A tyrosine on the face of a beta sheet is the landmark of this binding site, which belongs to a bacterial AtuA-like ferredoxin-fold domain-containing protein. Hydrophobic side chains, asparagines and basic residues share the surface with it.

The target sequence is: MSNVLLKDMAQVRSGDKGNTVNIGLFAANEDMYKLFAKQVTADKVKAHFQGLVDGEVIRYEVPTIHAFNFILKDALNGGGSTSIRVDNLGKCFGANLLRMEIEVPEEVGV

The starting minibinder, 71 residues long, is: NLHFNFNDPIIQFYMQQVLEAAEKIRKATTPDEFFDAMDEVVSIIEDAGDEEFDAAALAVIQEAIDEYNQQ

A model of the two together, with the target as the first chain:
Amino acid sequence: MSNVLLKDMAQVRSGDKGNTVNIGLFAANEDMYKLFAKQVTADKVKAHFQGLVDGEVIRYEVPTIHAFNFILKDALNGGGSTSIRVDNLGKCFGANLLRMEIEVPEEVGV
Amino acid sequence: NLHFNFNDPIIQFYMQQVLEAAEKIRKATTPDEFFDAMDEVVSIIEDAGDEEFDAAALAVIQEAIDEYNQQ
Repeated sequence: MSNVLLKDMAQVRSGDKGNTVNIGLFAANEDMYKLFAKQVTADKVKAHFQGLVDGEVIRYEVPTIHAFNFILKDALNGGGSTSIRVDNLGKCFGANLLRMEIEVPEEVGV
Repeated sequence: NLHFNFNDPIIQFYMQQVLEAAEKIRKATTPDEFFDAMDEVVSIIEDAGDEEFDAAALAVIQEAIDEYNQQ
């Protein structure tokens, strides 16, 4: 097993309204989808955003398009922190998610 | 199907909007269409600003996604 960044094997879209962030995570293929299903859980995503997401993280599984959709509640530091700009907040969360590490199986000789 | 009755007509109006977004989820033909419909739901939930409505709306969305995945 080796640790790699999500950005190397996924695409995201993200947006926000108020304190809620919506993130679509799109796996390149079924194998990556299955790997993400095991490792990119709601609990792992909430832990990844520790200090930024105070509320619930909900994960929707969308195997038909090899995707997950996350809803992140109270994503503005519980109202105690200054965000950069409202119009950029959701994009920052998507880009930040892509920095999450996951473990991938190593092939022999790689 | 989620069956709940908000006594507030404004909350009922927001639920109708969620039901329309759920149909967009069921009919999505691209990942972009799917995400755009989900983003609509988040906007409606935040505009309504009610925890009971939030839970109900997310249940409607789960049902729509389950149906989408059965196609």

All structures and binding outcomes here are predictions, with no laboratory measurement behind them.

The binder meets the target with its third and fourth helices. Helix 3 lays Phe34, Phe35, Met38 and Val42 across the sheet and pairs acidic residues with target Arg13 and Lys17. Helix 4 runs over the landmark, target Tyr60. Each mutant is made from, and compared with, the best design so far, called the parent sequence.

Binder Val60, in helix 4, has no stable contact with the target, so what does V60I do? Predicted binding is unchanged. Isoleucine makes no lasting contact either, and its extra carbon probably has nothing to reach. Valine stays.

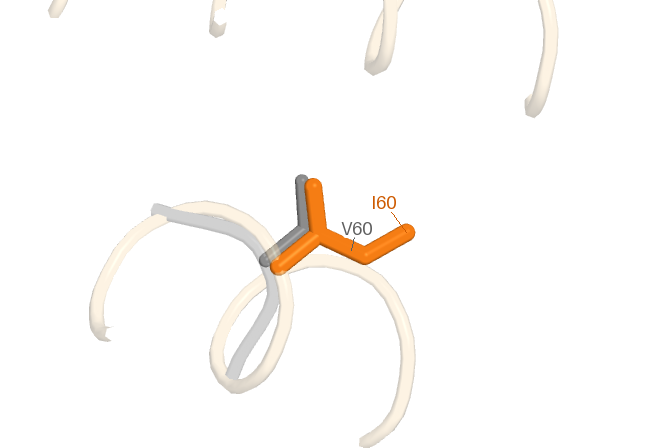
V60I is shown with the old side chain in gray and the new one in orange; target residues, blue in close-ups, are too distant to appear here. Only one of the repeated predictions is pictured each time, with dashes for its possible hydrogen bonds; some don't hold up in repeat predictions, and the text doesn't count them.

Binder Ile61, next along the helix, rests against target Tyr60; how does I61Y fare? The mutant is expected to be a much weaker binder. No reliable binding arrangement emerges, so its contacts cannot be described. One possibility is that tyrosine is too large for the space isoleucine fills.

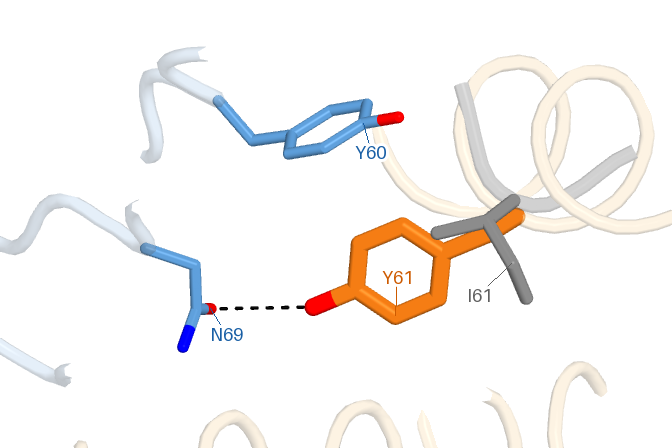
I61Y is shown beside target Tyr60 and Asn69.

A turn further on, binder Ile65 also leans on target Tyr60; what follows from I65V? Predicted binding is reduced. Valine only grazes target Tyr60 and Glu61, although binder Leu58 gains contact with target Ile58. In this parent sequence, the shorter side chain seems to leave the tyrosine less well covered.

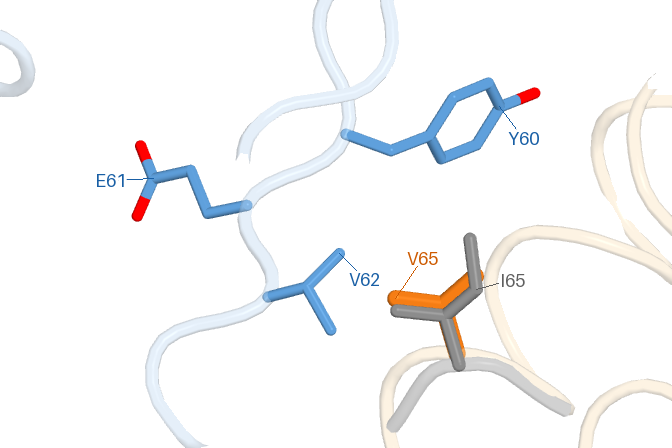
I65V appears with target Tyr60, Glu61 and Val62.

What does F35W do in helix 3, where the binder's phenylalanine lies over target Arg13, Ser14, Asn22, Ile23 and Gly24? The predicted effect is negative. Tryptophan hydrogen-bonds to the backbone of target Arg13 and reaches Gly15 and Phe26, but gives up Ile23 and Gly24. The salt bridge from binder Asp47 to target Lys17 also disappears. Glycine leaves room for a flat ring against the sheet, and the larger indole probably fits that room less well.

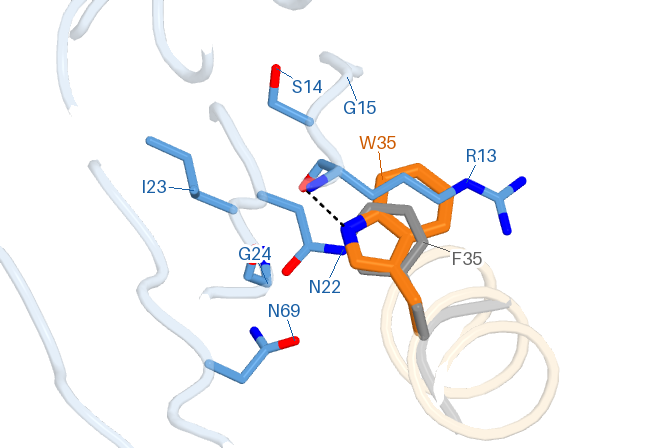
F35W is drawn among target Arg13, Ser14, Gly15, Asn22, Ile23 and Gly24.

Near the end of helix 4, binder Tyr68 touches target Val62 and Thr64; what comes of Y68H? Predicted binding is greatly improved, and this mutant becomes the parent sequence. Histidine lets go of Val62 but stays against Thr64 and forms a hydrogen bond with it. A compact ring with polar nitrogens likely suits this loop threonine better than the longer tyrosine does.

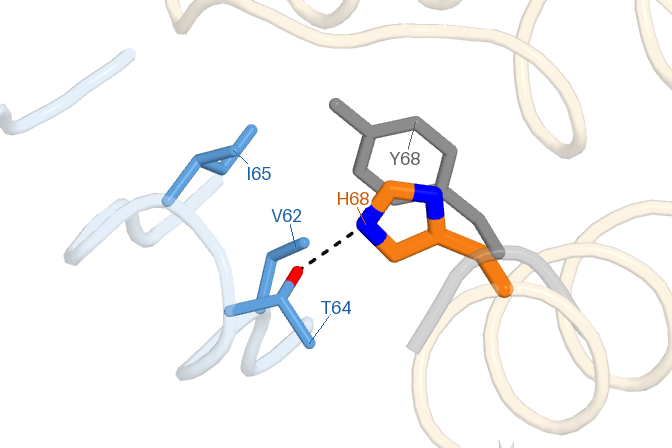
Y68H is shown near target Val62, Thr64 and Ile65.

Binder Phe34, in helix 3, now sits against target Val62, Ile65 and Asn69; how is F34Y received? It is predicted to diminish binding sharply, so phenylalanine stays. Tyrosine touches the same residues, leaving the drop unexplained by contacts. Its hydroxyl may be buried without a hydrogen-bond partner, which is costly in a largely nonpolar spot.

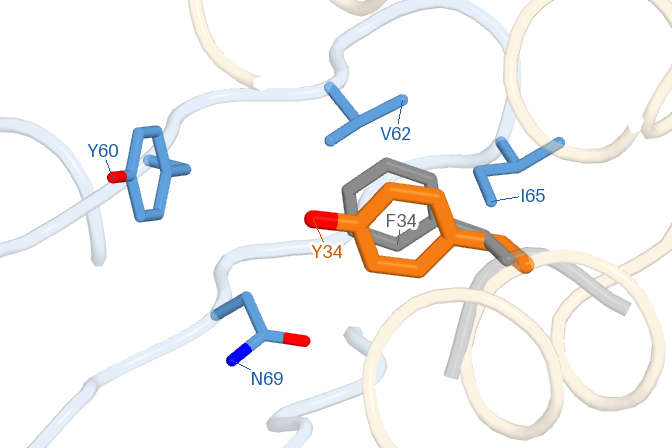
F34Y appears with target Tyr60, Val62, Ile65 and Asn69.

What happens with E46T, given that this helix 3 glutamate contacts target Lys17 and Thr20 and hydrogen-bonds to the latter? The mutant ranks about level with the parent sequence and is not kept. Threonine retains only the Lys17 contact, which suggests that the bond to Thr20 contributes little.

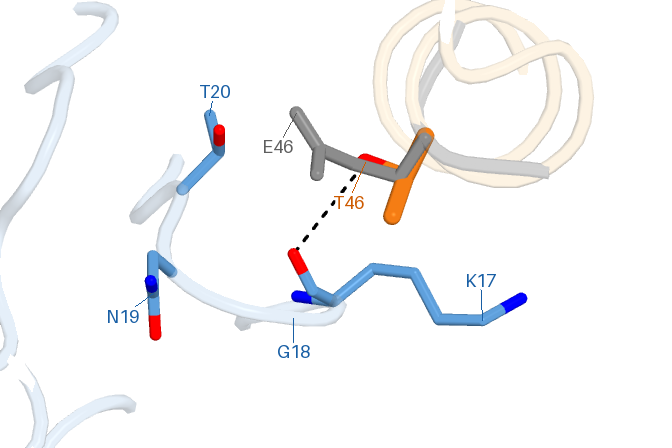
E46T is drawn beside target Lys17, Gly18, Asn19 and Thr20.

Binder Gln62 lies against target Tyr60 from helix 4; what is the effect of Q62F? The predicted effect is strongly negative. Phenylalanine still touches Tyr60, so the contacts offer no clear cause. A rigid, nonpolar ring may be harder to accommodate here than a flexible side chain whose amide can face water.

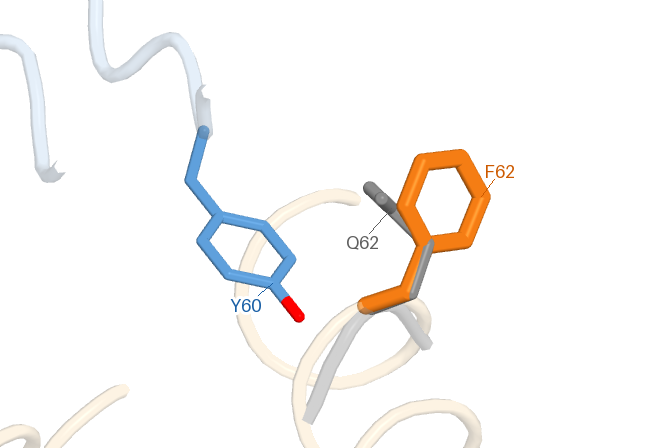
Q62F is shown with target Tyr60.

Binder Ala28 sits in a loop and makes no lasting target contact; does A28V change anything? It is predicted to boost binding, and the parent sequence now carries Y68H+A28V. Valine reaches Ile65 in a target loop. Its branched side chain probably extends the hydrophobic patch that binder Phe34 already forms with that isoleucine.

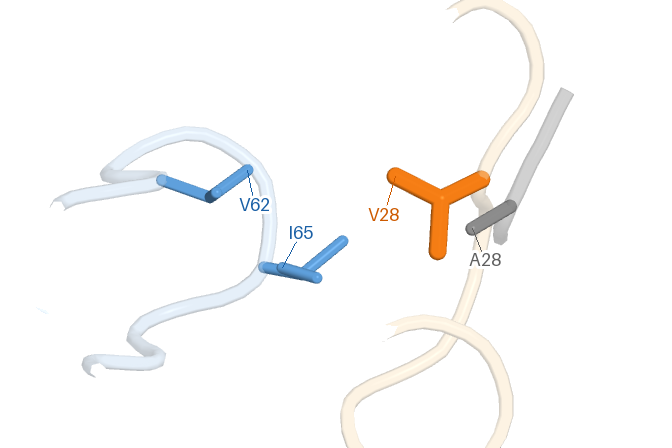
A28V appears near target Val62 and Ile65.

In helix 4, binder Leu58 only brushes target Ile58, Tyr60, Ile71 and Lys73; how does L58W compare? Predicted binding is essentially unchanged, and leucine stays. Tryptophan settles against target Tyr60 and Ile71, but binder Val42 loses target Ile71 and binder Phe35 loses target Ile23. The gains and losses may cancel.

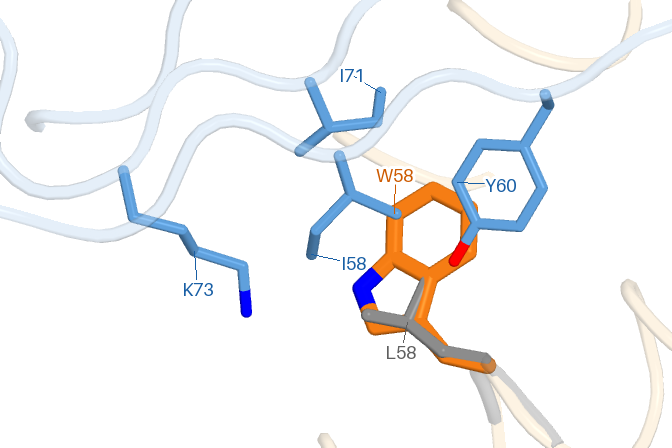
L58W is drawn with target Ile58, Tyr60, Ile71 and Lys73.

And what of L58F, at that same lightly touching leucine? This mutant is expected to be a weaker binder. Phenylalanine also meets target Tyr60 and Ile71, and binder Met38 gains Ile71, while binder Val42 loses both target Asn22 and Ile71. Either ring at position 58 seems to disturb helix 3, with phenylalanine perhaps giving less in return.

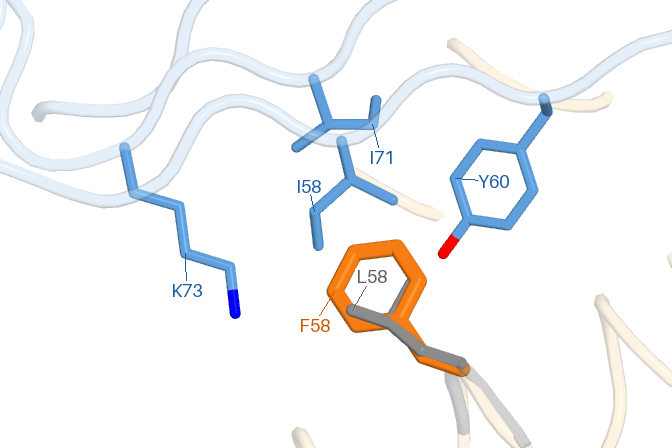
L58F is shown among target Ile58, Tyr60, Ile71 and Lys73.

With Y68H+A28V in place and binder Ile65 still on target Tyr60, what does I65V do? This time the predicted effect is neutral, and isoleucine is retained. Valine holds on to Tyr60, binder Ile61 joins it there, and binder Met38 gains target Ile71. Meanwhile, binder Asp39 loses its hydrogen bond to target Asn22, and binder Val42 and His68 lose their packing against target Ile71 and Thr64, respectively. The cost of a shorter side chain apparently depends on how the surrounding interface settles.

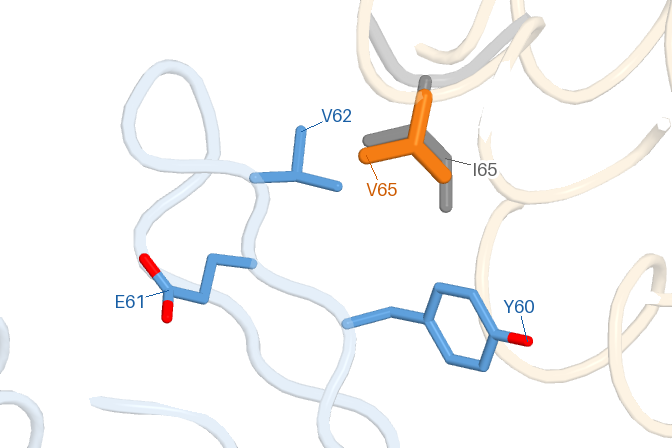
I65V, in the Y68H+A28V background, appears with target Tyr60, Glu61 and Val62.

Binder Asp39, in helix 3, hydrogen-bonds to target Asn22; where does D39Y rank? It ranks alongside the parent sequence and is not carried forward. Tyrosine lies against target Gly15, Asp16 and Asn22 and hydrogen-bonds to the Asp16 backbone. These contacts appear to be worth about as much as the one they replace.

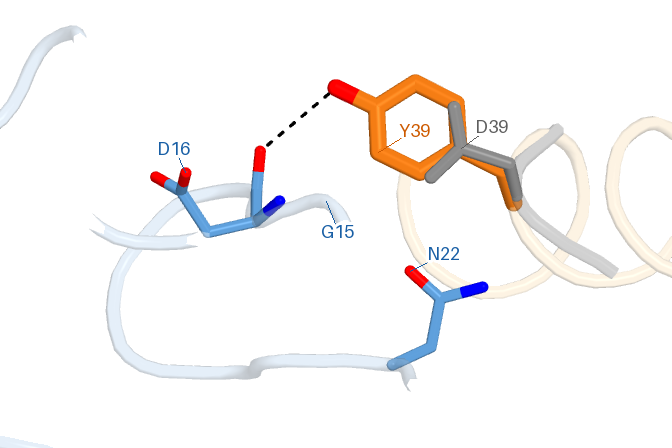
D39Y is drawn beside target Gly15, Asp16 and Asn22.

Early in helix 3, binder Asp32 forms a salt bridge with target Arg13; what results from D32G? Predicted binding holds steady, and the parent sequence stands. Glycine makes only glancing contact with target Arg13 and Phe26. The bridge seems dispensable, perhaps because water competes well for charged groups at the rim of an interface.

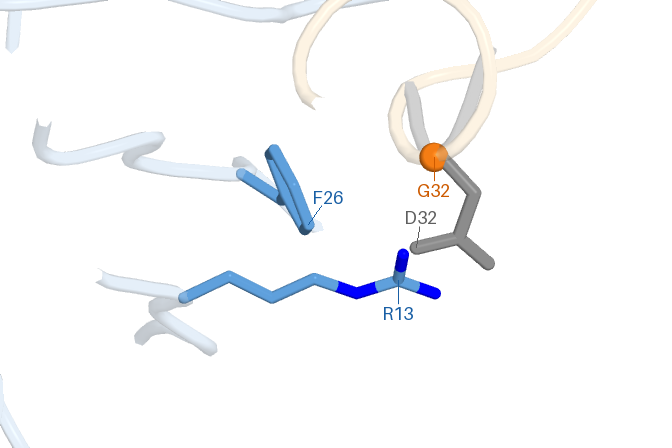
D32G is shown with target Arg13 and Phe26.

What if D32Q puts a neutral amide in place of that same partner of target Arg13? Again the predicted effect is neutral, and aspartate stays. Glutamine hydrogen-bonds to Arg13, binder Asp36 loses its own salt bridge to that arginine, and binder Pro31 gains target Ile65. This too suggests that charge pairing with Arg13 adds little.

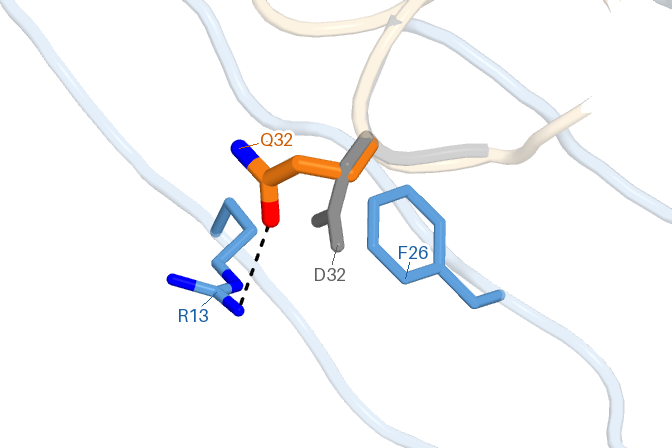
D32Q appears next to target Arg13 and Phe26.

Back in helix 4, where binder Ile65 contacts target Tyr60, how does I65W turn out? Predicted binding is severely reduced, and the binder can no longer be placed on the target with confidence. Valine is at best tolerated here and tryptophan is probably too bulky, so the space seems to suit something close to isoleucine in size.

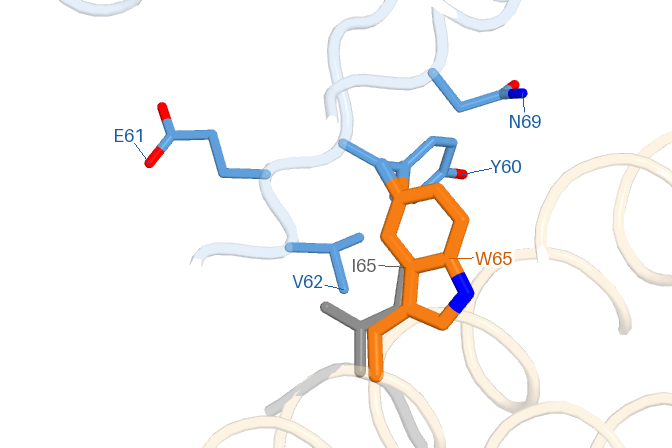
I65W is drawn with target Tyr60, Glu61, Val62 and Asn69.

Binder Met38 reaches from helix 3 to target Tyr60 and Asn69; what does M38K bring? The mutant ranks far lower. Lysine touches the same residues, but binder Asp39 no longer bonds to target Asn22, and packing is lost between binder Val42 and target Ile71 and between binder His68 and target Thr64. Burying an unpaired charge in the middle of the interface is the likely cost.

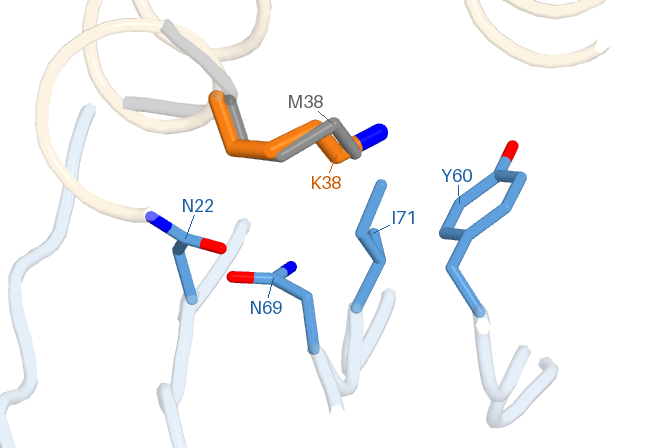
M38K is shown among target Asn22, Tyr60, Asn69 and Ile71.

How does E46F affect the binder, replacing the helix 3 glutamate that touches target Lys17 and bonds to Thr20? Predicted binding is about the same, and the mutation is not kept. Phenylalanine lies against target Lys17 and Gly18, and binder Met38 gains target Ile71. Binder Phe35, Asp39 and Asp47 lose their links to target Ile23, Asn22 and Lys17, respectively. Since threonine is also tolerated, position 46 appears permissive.

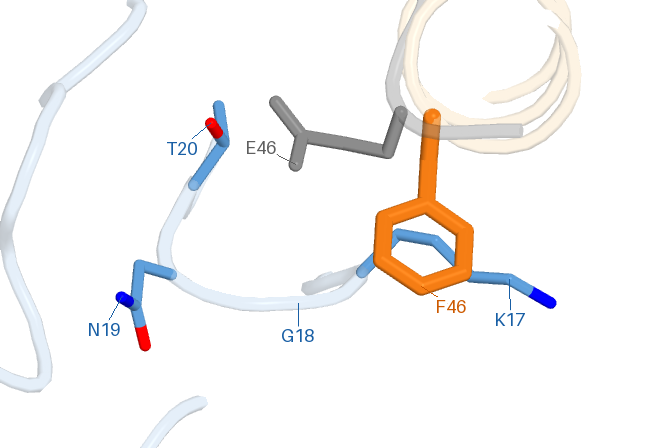
E46F appears beside target Lys17, Gly18, Asn19 and Thr20.

The best design overall is Y68H+A28V, which has a confidently modelled interface and is expected to be a much stronger binder than the starting design.

Its sequence is: NLHFNFNDPIIQFYMQQVLEAAEKIRKVTTPDEFFDAMDEVVSIIEDAGDEEFDAAALAVIQEAIDEHNQQ

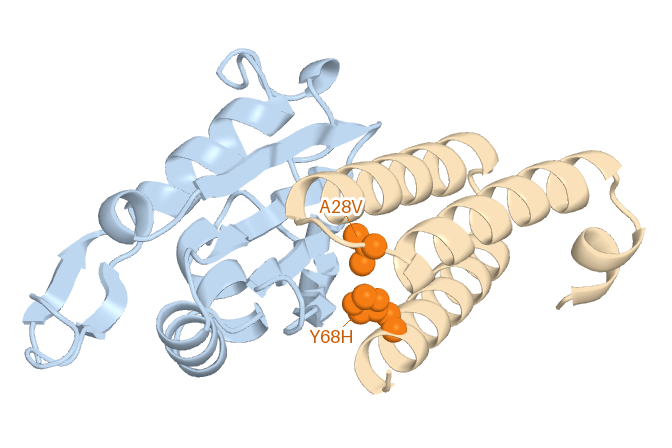
The whole final complex shows the target in pale blue and the binder in pale orange, with the Y68H+A28V side chains as orange spheres.

The predictions favor a binder that covers this sheet with closely fitted, uncharged side chains. On helix 3, that means Phe34 against target Val62, Ile65 and Asn69, Phe35 over target Gly24 and its neighbours, and Met38 against target Tyr60 and Asn69. On helix 4, they favor isoleucine at 61 and 65 and glutamine at 62, around target Tyr60. The gains come at one target loop, where a histidine at binder position 68 hydrogen-bonds to target Thr64 and a valine at binder position 28 adds hydrophobic contact with target Ile65.

Binder positions 32, 39 and 46 accept quite different side chains with no predicted benefit or harm, and rings at 58 add contacts without improving predicted binding. The changes to avoid are a hydroxyl on the ring at 34, a larger ring at 35, a positive charge at 38, and bulky aromatic residues at 61, 62 or 65, close to the target's tyrosine.